Interviewer: What is the target, and where does the binder sit?

Designer: It is a cysteine hydrolase family protein from Photorhabdus, and the sequence may be one domain of it. The site combines helix residues Arg39 to Ala41, Val96, Glu99 and Leu100 with strand residues Lys2 and Ser3. Loops around Pro44 and Asp77 and the tail near Asn175 complete it. It offers greasy patches, exposed backbone and charges of both signs.

Interviewer: The binder is a nanobody, numbered straight along its chain. Here are the starting sequences.

Target: MKSGLLIIDMQKGLFMLDKPIYDEVRLIKNINSLINQARKAGIPIIYMQHCGGECHPLENSNIGYQFIDQISVTPNDIIIQKKHPDSFQSTELHSVLSELAINNIILAGMQTEYCLDSTCRRAYSLGYNVTLVGDAHSTCDGDVLDAKQIVAHHNEILGALFASVILTDKVIFNNN
Starting binder: EVQLVESGGGLVQAGGSLRLSCVASGIIVELVYMAWYRQPPGNERDWVATIWRKHTNYADSVKGRFTVSRDNAKNTLYLQMNSLEPEDTATYYCWDFLSDIWGQGTLVTVSS

Predicted structure:
């Protein structure tokens, strides 16, 4: 089983919204831990970068489009732009994963109930094994549920039928 | 069968340069995800650099001093090491992600 780390939409615009990101400091710490562990193990890392439409916080002309400064992403990293919540829709993600012979996706990033959710379900439908890092995704409070409830709910539901939910410090990056 | 053979190691004074080579068979270096690692004496293997297509990445400790590259006609991966420091002393390995095969390693000793 060959793993890749897929980091969804860790972009400034999502951290500049009126509502704060739930457990932001822990989220960023866990994302960096995953990146460091993946590098040490030689696991490919793929960064998804969402391009929002005109007047969107993630519009490509805005500072919000940029990755947050707290994670180390360079122009030489594998970066894939997307325009839909589903990271596979109309992108090269499937072909990149296939070329790298990746069949297990270690999934983390933003936002739990949008791009993270949509990508997890689509990866499952395409036949990938998904390892959802349960403490490395987050969101803001919604009108019906708060962010903590959204994160816990998605870990339960995605973990039941679509992914294995693993905590950051329990993710195995070796190919043993 | 994948085989990787490193060469180019040796003794060099601080500030010097070396180029390591990794000749591969059983894979096409142009198409695969590969990495350089190093193991300092008495320590664990440390990641140094990765390359896949045009994508490269480097450990903070070597960024700006080391460059990974390849010669597709020779099916060879390179590590150009400049401004060497005693802390760079290690056995250097190339590694193929898909096969999980390591080369035998080549020793680099940087004297002060």
């Amino acid at each position: 089983m060959k793993s890749g780390l897929l980091i969804i939409d860790m972009q400034k615009g999502l951290f500049m919204l009126d509502k704060p990101i739930y457990d932001e400091v822990r989220l960023i710490k866990n994302i960096n831990s995953l990146i460091n562990q993946a590098r040490k193990a030689g696991i490919p890392i793929i960064y998804m970068q969402h391009c929002g439409g005109e007047c969107h916080p993630l519009e490509n002309s805005n500072i919000g489009y940029q990755f947050i400064d707290q994670i180390s992403v360079t122009p030489n990293d594998i970066i894939i732009q997307k325009k839909h919540p589903d990271s596979f829709q109309s992108t090269e993600l499937h072909s990149v994963l296939s070329e790298l012979a990746i069949n297990n996706i270690i999934l983390a990033g933003m936002q739990t109930e949008y791009c993270l959710d949509s990508t997890c379900r689509r990866a499952y439908s395409l036949g990938y094994n998904v390892t959802l890092v349960g403490d490395a995704h987050s969101t803001c409070d919604g009108d019906v549920l708060d962010a903590k409830q959204i994160v816990a709910h998605h870990n339960e539901i995605l973990g039941a039928l679509f992914a294995s939910v693993i905590l950051t410090d329990k993710v195995i990056f070796n190919n043993n | 069968e994948v085989q990787l053979v490193e060469s180019g190691g040796g003794l060099v004074q601080a500030g010097g340069s070396l180029r390591l080579s990794c000749v591969a068979s059983g894979i096409i270096v142009e198409l695969v995800y590969m990495a350089w690692y190093r193991q300092p004496p008495g320590n664990e293997r440390d990641w140094v650099a990765t390359i896949w297509r045009k994508h490269t990445n480097y450990a903070d400790s070597v960024k700006g001093r080391f460059t990974v590259s390849r010669d597709n006609a020779k099916n060879t991966l390179y590590l150009q090491m400049n401004s060497l420091e005693p802390e760079d002393t290690a056995t250097y390995y190339c590694w193929d992600f898909l096969s999980d095969i390591w080369g035998q390693g080549t020793l680099v000793t940087v004297s002060s």

Designer: Every structure here is a model and every effect on binding is a computed estimate; none has been tested in the laboratory. In the starting model, the binder's Tyr33, Trp52 and Phe97 cover greasy target surface, Arg53 pairs with the target's Glu99, and His55 and Asn57 bond around Asp77.

Interviewer: The first trial is W52F, in CDR2. How does this swap alter the interaction between binder and target?

Designer: It is predicted to diminish it plainly, so the starting design remains the incumbent. Trp52 packs on the target's Ile78, Val96, Glu99 and Leu100, whereas Phe52 has no reliably modelled placement. Phenylalanine is smaller, so it probably fills this patch less well.

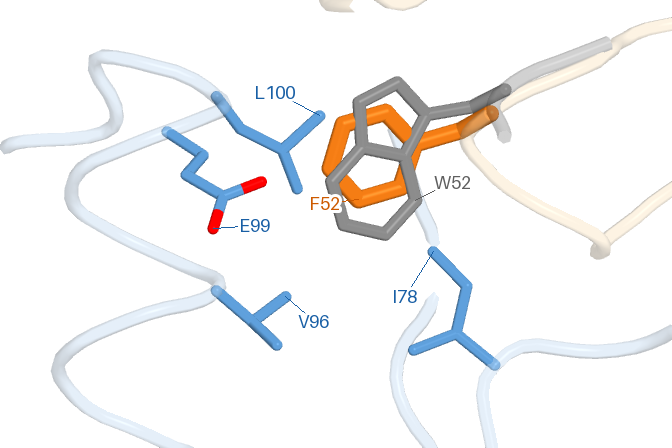
Close-up of W52F, with the old side chain gray, the new one orange and the target's Ile78, Val96, Glu99 and Leu100 blue. Throughout, dashed lines are the polar contacts of just the one model drawn; the text follows the consensus of the predictions, so the two can differ.

Interviewer: The next trial is L98Y, in CDR3. Does binding to the target drop?

Designer: No, it is predicted to hold steady, and the incumbent stays. Leu98 makes a backbone hydrogen bond to the target's Lys2; Tyr98 gives that up and packs on Ala101 instead. One contact may roughly offset the other.

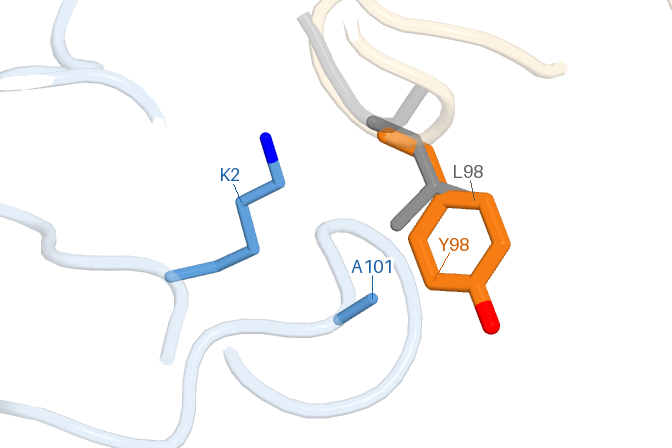
Close-up of L98Y beside the target's Lys2 and Ala101.

Interviewer: Now R53K and T56I together, both in CDR2. True or false: the pair costs the binder some of its binding?

Designer: False; the model predicts a plain gain, and the double variant becomes the incumbent. Lys53 keeps the salt bridge with the target's Glu99, as its positive charge allows. Ile56 only grazes Asn76, losing the backbone-to-backbone hydrogen bond Thr56 makes, and Phe97 no longer packs on Ile102. The contacts therefore don't explain the gain, and the trial can't say which swap earns it.

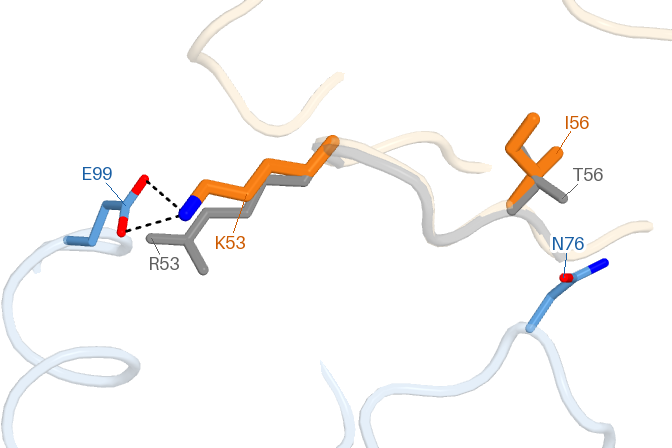
Close-up of R53K and T56I, with the target's Asn76 and Glu99.

Interviewer: Next is K54Q, also in CDR2. Weaker or stronger?

Designer: Neither, by prediction, so the incumbent stands. Lys54 only skims the target's Asn76, and so does Gln54. Removing the positive charge seems to matter little, presumably because the side chain does so little here.

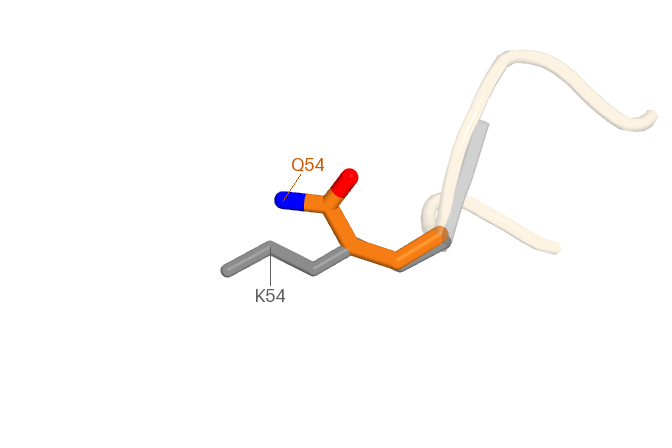
Close-up of K54Q, where no target residue is close enough to be drawn.

Interviewer: Had the designers chosen F97Y, in CDR3, would the binder hold the target more firmly?

Designer: No, less firmly: the predicted loss is plain, and Phe97 stays in the incumbent. Both residues keep the backbone hydrogen bond to the target's Lys2 and pack on Lys2 and Pro44. Tyr97 adds a side-chain hydrogen bond to the backbone of Ser3 but loses packing on Asn175. Elsewhere, Ile56 regains its backbone bond with Asn76. The added polarity probably costs more than these bonds return.

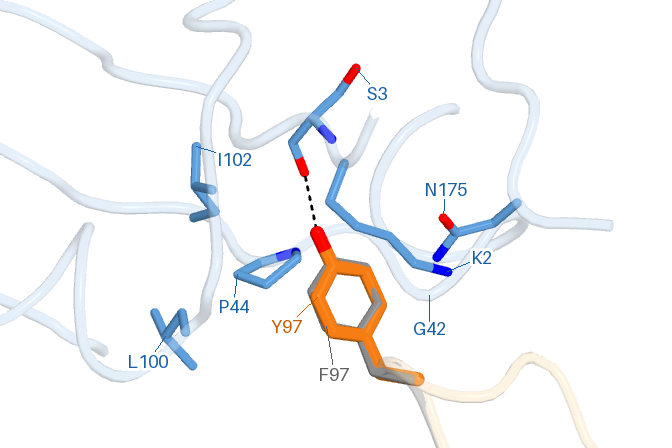
Close-up of F97Y among the target's Lys2, Ser3, Gly42, Pro44, Leu100, Ile102 and Asn175.

Interviewer: Before L98E goes on the order sheet, tell me: does it hurt binding?

Designer: No, it is predicted to help plainly, and Glu98 joins the incumbent. Leu98 by now only brushes the target's Lys2 and Ala101, while Glu98 packs on Ala101. Phe97 also regains its packing on Ile102. Those gains are modest and don't fully explain the result; the model shows no salt bridge from Glu98.

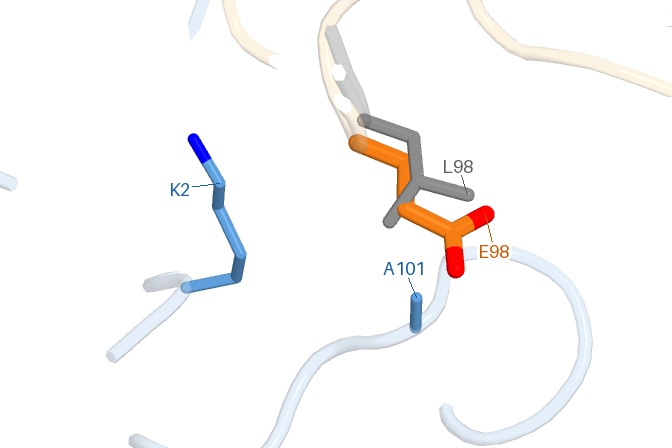
Close-up of L98E beside the target's Lys2 and Ala101.

Interviewer: The next trial joins W52Y in CDR2 with D100Y in CDR3. What happens to the interaction?

Designer: It is diminished by a large margin in the prediction, and the incumbent is unchanged. Tyr52 still packs on the target's Ile78 and Leu100 and hydrogen-bonds to Glu99, but loses the packing on Val96. Tyr100 gains packing on Lys2 and Asn175, where Asp100 merely grazes Lys2 and Asn176. Meanwhile Tyr33 loses its packing on Gly42, and Tyr37 its hydrogen bond to the backbone of Lys40. The smaller ring at 52 is a likely contributor, since W52F also loses, but the pair doesn't divide the blame.

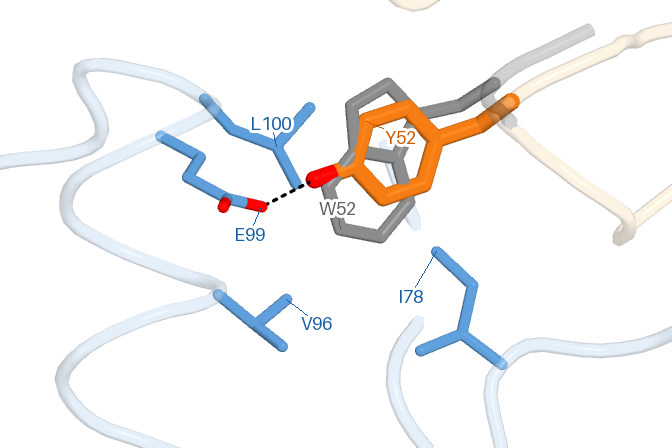
Close-up of W52Y, with the target's Ile78, Val96, Glu99 and Leu100.

Interviewer: Consider L31K, in CDR1. Does binding to the target drop?

Designer: No, it climbs plainly in the prediction, and Lys31 enters the incumbent. Leu31 has no steady contact with the target; Lys31 comes just within reach of Glu99. Attraction between opposite charges may help, though the contact is too slight to prove it.

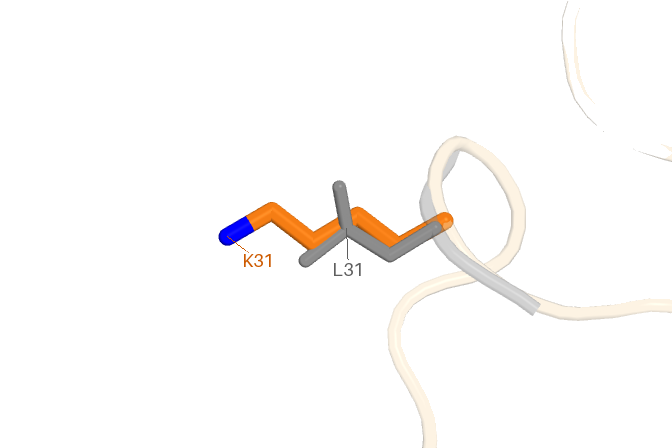
Close-up of L31K, where no target residue is close enough to be drawn.

Interviewer: Next come H55Y in CDR2 and E98Y in CDR3. True or false: together they cost the binder some of its binding?

Designer: True, and the predicted loss is large; the incumbent stays. His55 hydrogen-bonds through its side chain to the backbone of the target's Asn76 and Asp77. Tyr55 keeps the packing on Asp77 and Ile78 but loses those bonds. Tyr98 packs on Ala101 just as Glu98 does. The lost bonds at 55 are the likelier cause, but the swaps aren't separated.

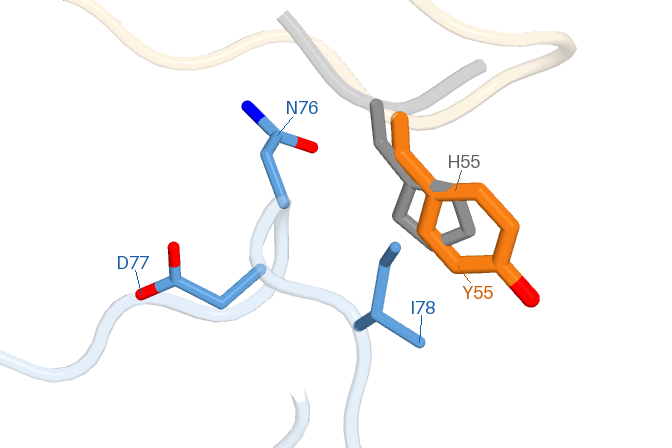
Close-up of H55Y beside the target's Asn76, Asp77 and Ile78.

Interviewer: Then I56L in CDR2 with F97H in CDR3. Weaker or stronger?

Designer: Weaker, by a large predicted margin, so neither swap is kept. Leu56 forms a backbone-to-backbone hydrogen bond with the target's Asn76. His97 keeps the backbone bond to Lys2 and the packing on Lys2 and Pro44, and its side chain bonds to the backbone of Leu100, but it loses Ile102. Tyr33 also lets go of Gly42. Putting a more polar ring at 97 probably hurts, as with F97Y, though I56L may share in the loss.

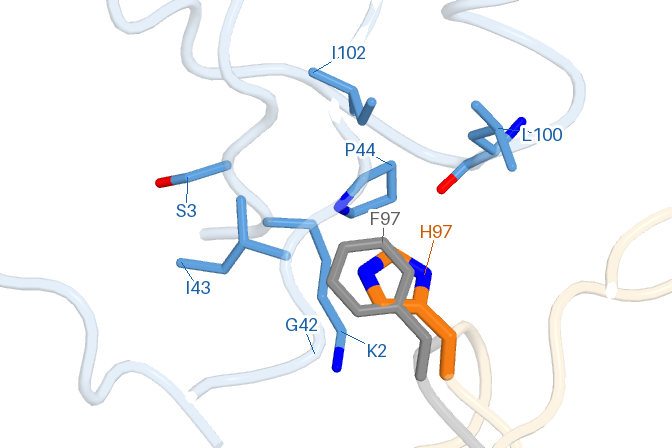
Close-up of F97H among the target's Lys2, Ser3, Gly42, Ile43, Pro44, Leu100 and Ile102.

Interviewer: Had the designers chosen Y33M in CDR1 and N57P in CDR2, would the binder hold on more firmly?

Designer: No, less firmly, with a plain predicted loss, and the incumbent holds. Met33 still packs on the target's Pro44 and Leu100 but loses Tyr33's packing on Gly42 and its side-chain bond to that residue's backbone. Pro57 packs on Arg39 but can't replace Asn57's hydrogen bond to Asp77. A new salt bridge between the binder's Glu44 and the target's Lys40 doesn't rescue the pair. Lost hydrogen bonding at both positions is a plausible reason.

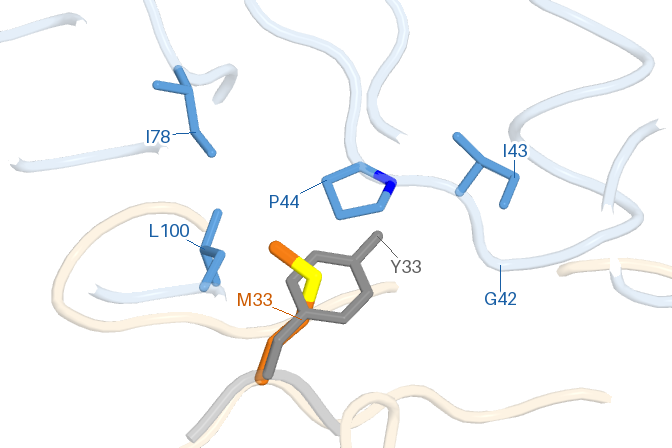
Close-up of Y33M, with the target's Gly42, Ile43, Pro44, Ile78 and Leu100.

Interviewer: Before W95M and D100N, both in CDR3, go on the order sheet: do they hurt binding?

Designer: Yes, binding plainly suffers in the prediction, and the incumbent is untouched. Trp95 packs on the target's Gly42, while Met95 only touches Asn175 lightly. Asn100, like Asp100, makes only marginal contact. Tyr33 loses its hold on Gly42 too. Losing the broad aromatic ring at 95 may be the larger cost, but the trial doesn't isolate it.

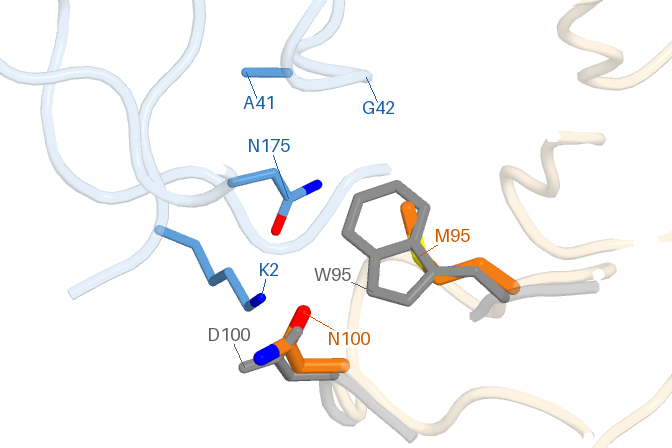
Close-up of W95M and D100N, with the target's Lys2, Ala41, Gly42 and Asn175.

Interviewer: Now I56T in CDR2 with E98V in CDR3. How do they alter the interaction?

Designer: They leave it about the same, by prediction, so the incumbent stays. Thr56 restores the backbone-to-backbone bond with the target's Asn76, and Val98 packs on Ala101 as Glu98 does. The pair suggests the negative charge at 98 isn't essential, although one swap could be masking the other.

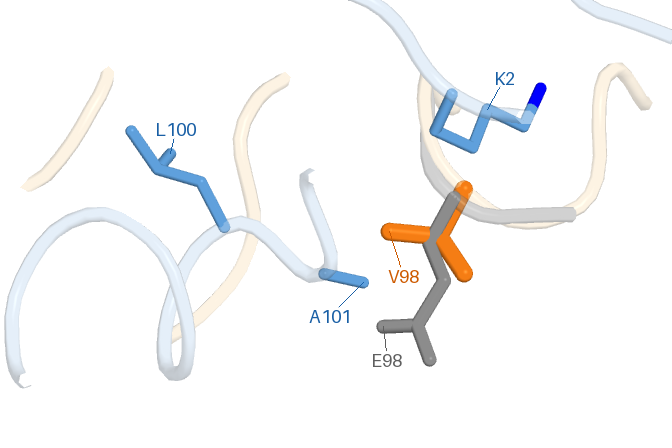
Close-up of E98V beside the target's Lys2, Leu100 and Ala101.

Interviewer: Y33T, in CDR1, comes alone. Does binding drop?

Designer: Yes, it drops far in the prediction, and Tyr33 stays. Tyr33 packs on the target's Gly42, Pro44 and Leu100 and bonds to the backbone of Gly42. The model can't place Thr33 with confidence. Threonine is small and has no ring, so it probably leaves much of that surface uncovered.

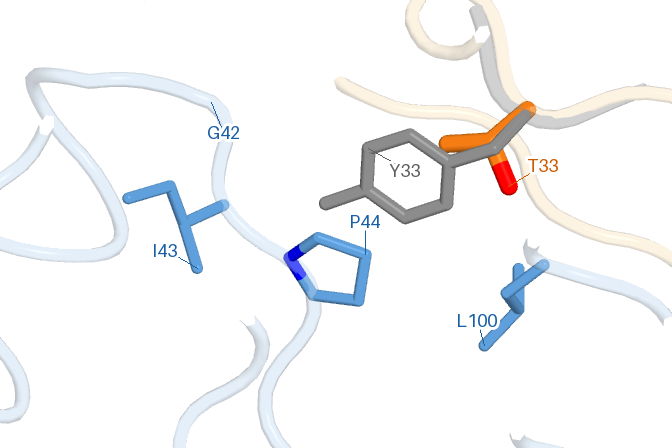
Close-up of Y33T, the variant laid onto the earlier design's pose, with the target's Gly42, Ile43, Pro44 and Leu100.

Interviewer: And I56F in CDR2 with E98L in CDR3. True or false: they cost the binder some of its binding?

Designer: False; binding is predicted to be retained at about the same level, and the incumbent doesn't change. Phe56 packs on the target's Asn76 and forms a backbone bond with it. Leu98 only brushes Lys2 and Ala101, and Tyr33 loses its contacts with Gly42. Gains and losses may balance.

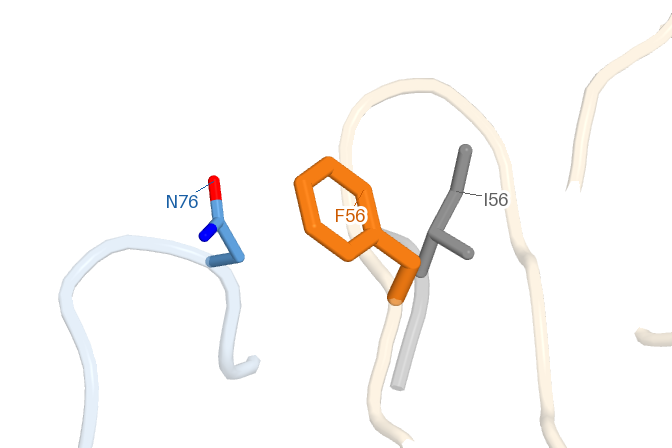
Close-up of I56F beside the target's Asn76.

Interviewer: Which design stands as the overall best?

Designer: The one carrying R53K, T56I, L98E and L31K. It is predicted to bind far better than the start, with moderate confidence in its modelled interface.

Final binder: EVQLVESGGGLVQAGGSLRLSCVASGIIVEKVYMAWYRQPPGNERDWVATIWKKHINYADSVKGRFTVSRDNAKNTLYLQMNSLEPEDTATYYCWDFESDIWGQGTLVTVSS

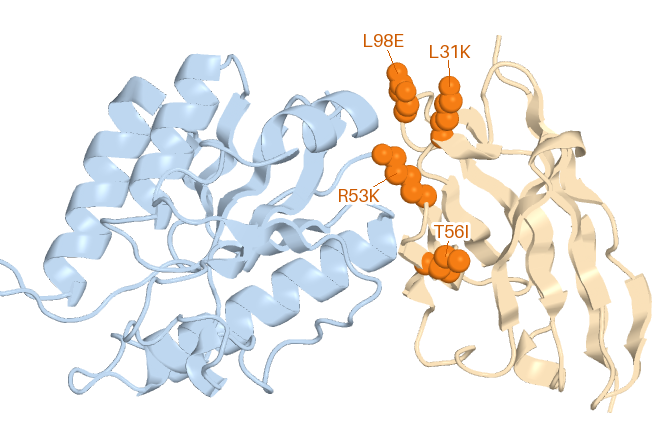
The whole final complex, target pale blue and binder pale orange, with the side chains that differ from the start as orange spheres.

Interviewer: So what does this target want from a binder?

Designer: The predictions favor large aromatics at three positions. Trp52 covers the patch from Ile78 to Leu100, Tyr33 combines ring packing with a hydrogen bond at Gly42, and Phe97 sits against Lys2 and Pro44. Single swaps support all three: avoid a smaller ring at 52, a small side chain at 33 and added polarity at 97.

Interviewer: And around them?

Designer: Near the target's Glu99, positive charge looks favorable: Lys53 keeps the salt bridge, and Lys31 brings a predicted gain. His55 and Asn57 supply hydrogen bonds around Asp77, and Trp95 packs on Gly42. Keeping those three is sensible but less certain, because they change only in pairs. Asp100 is unresolved for the same reason.

Interviewer: Where is there freedom?

Designer: Position 54 tolerates losing its charge. Position 56 accepts several side chains, with its own effect never isolated. At 98, glutamate improves on leucine when tested alone, yet valine and leucine hold level when paired with changes at 56, so treat that preference as tentative. Above all, a new hydrogen bond is poor compensation for lost aromatic packing: F97Y gains one and is still predicted to bind less well.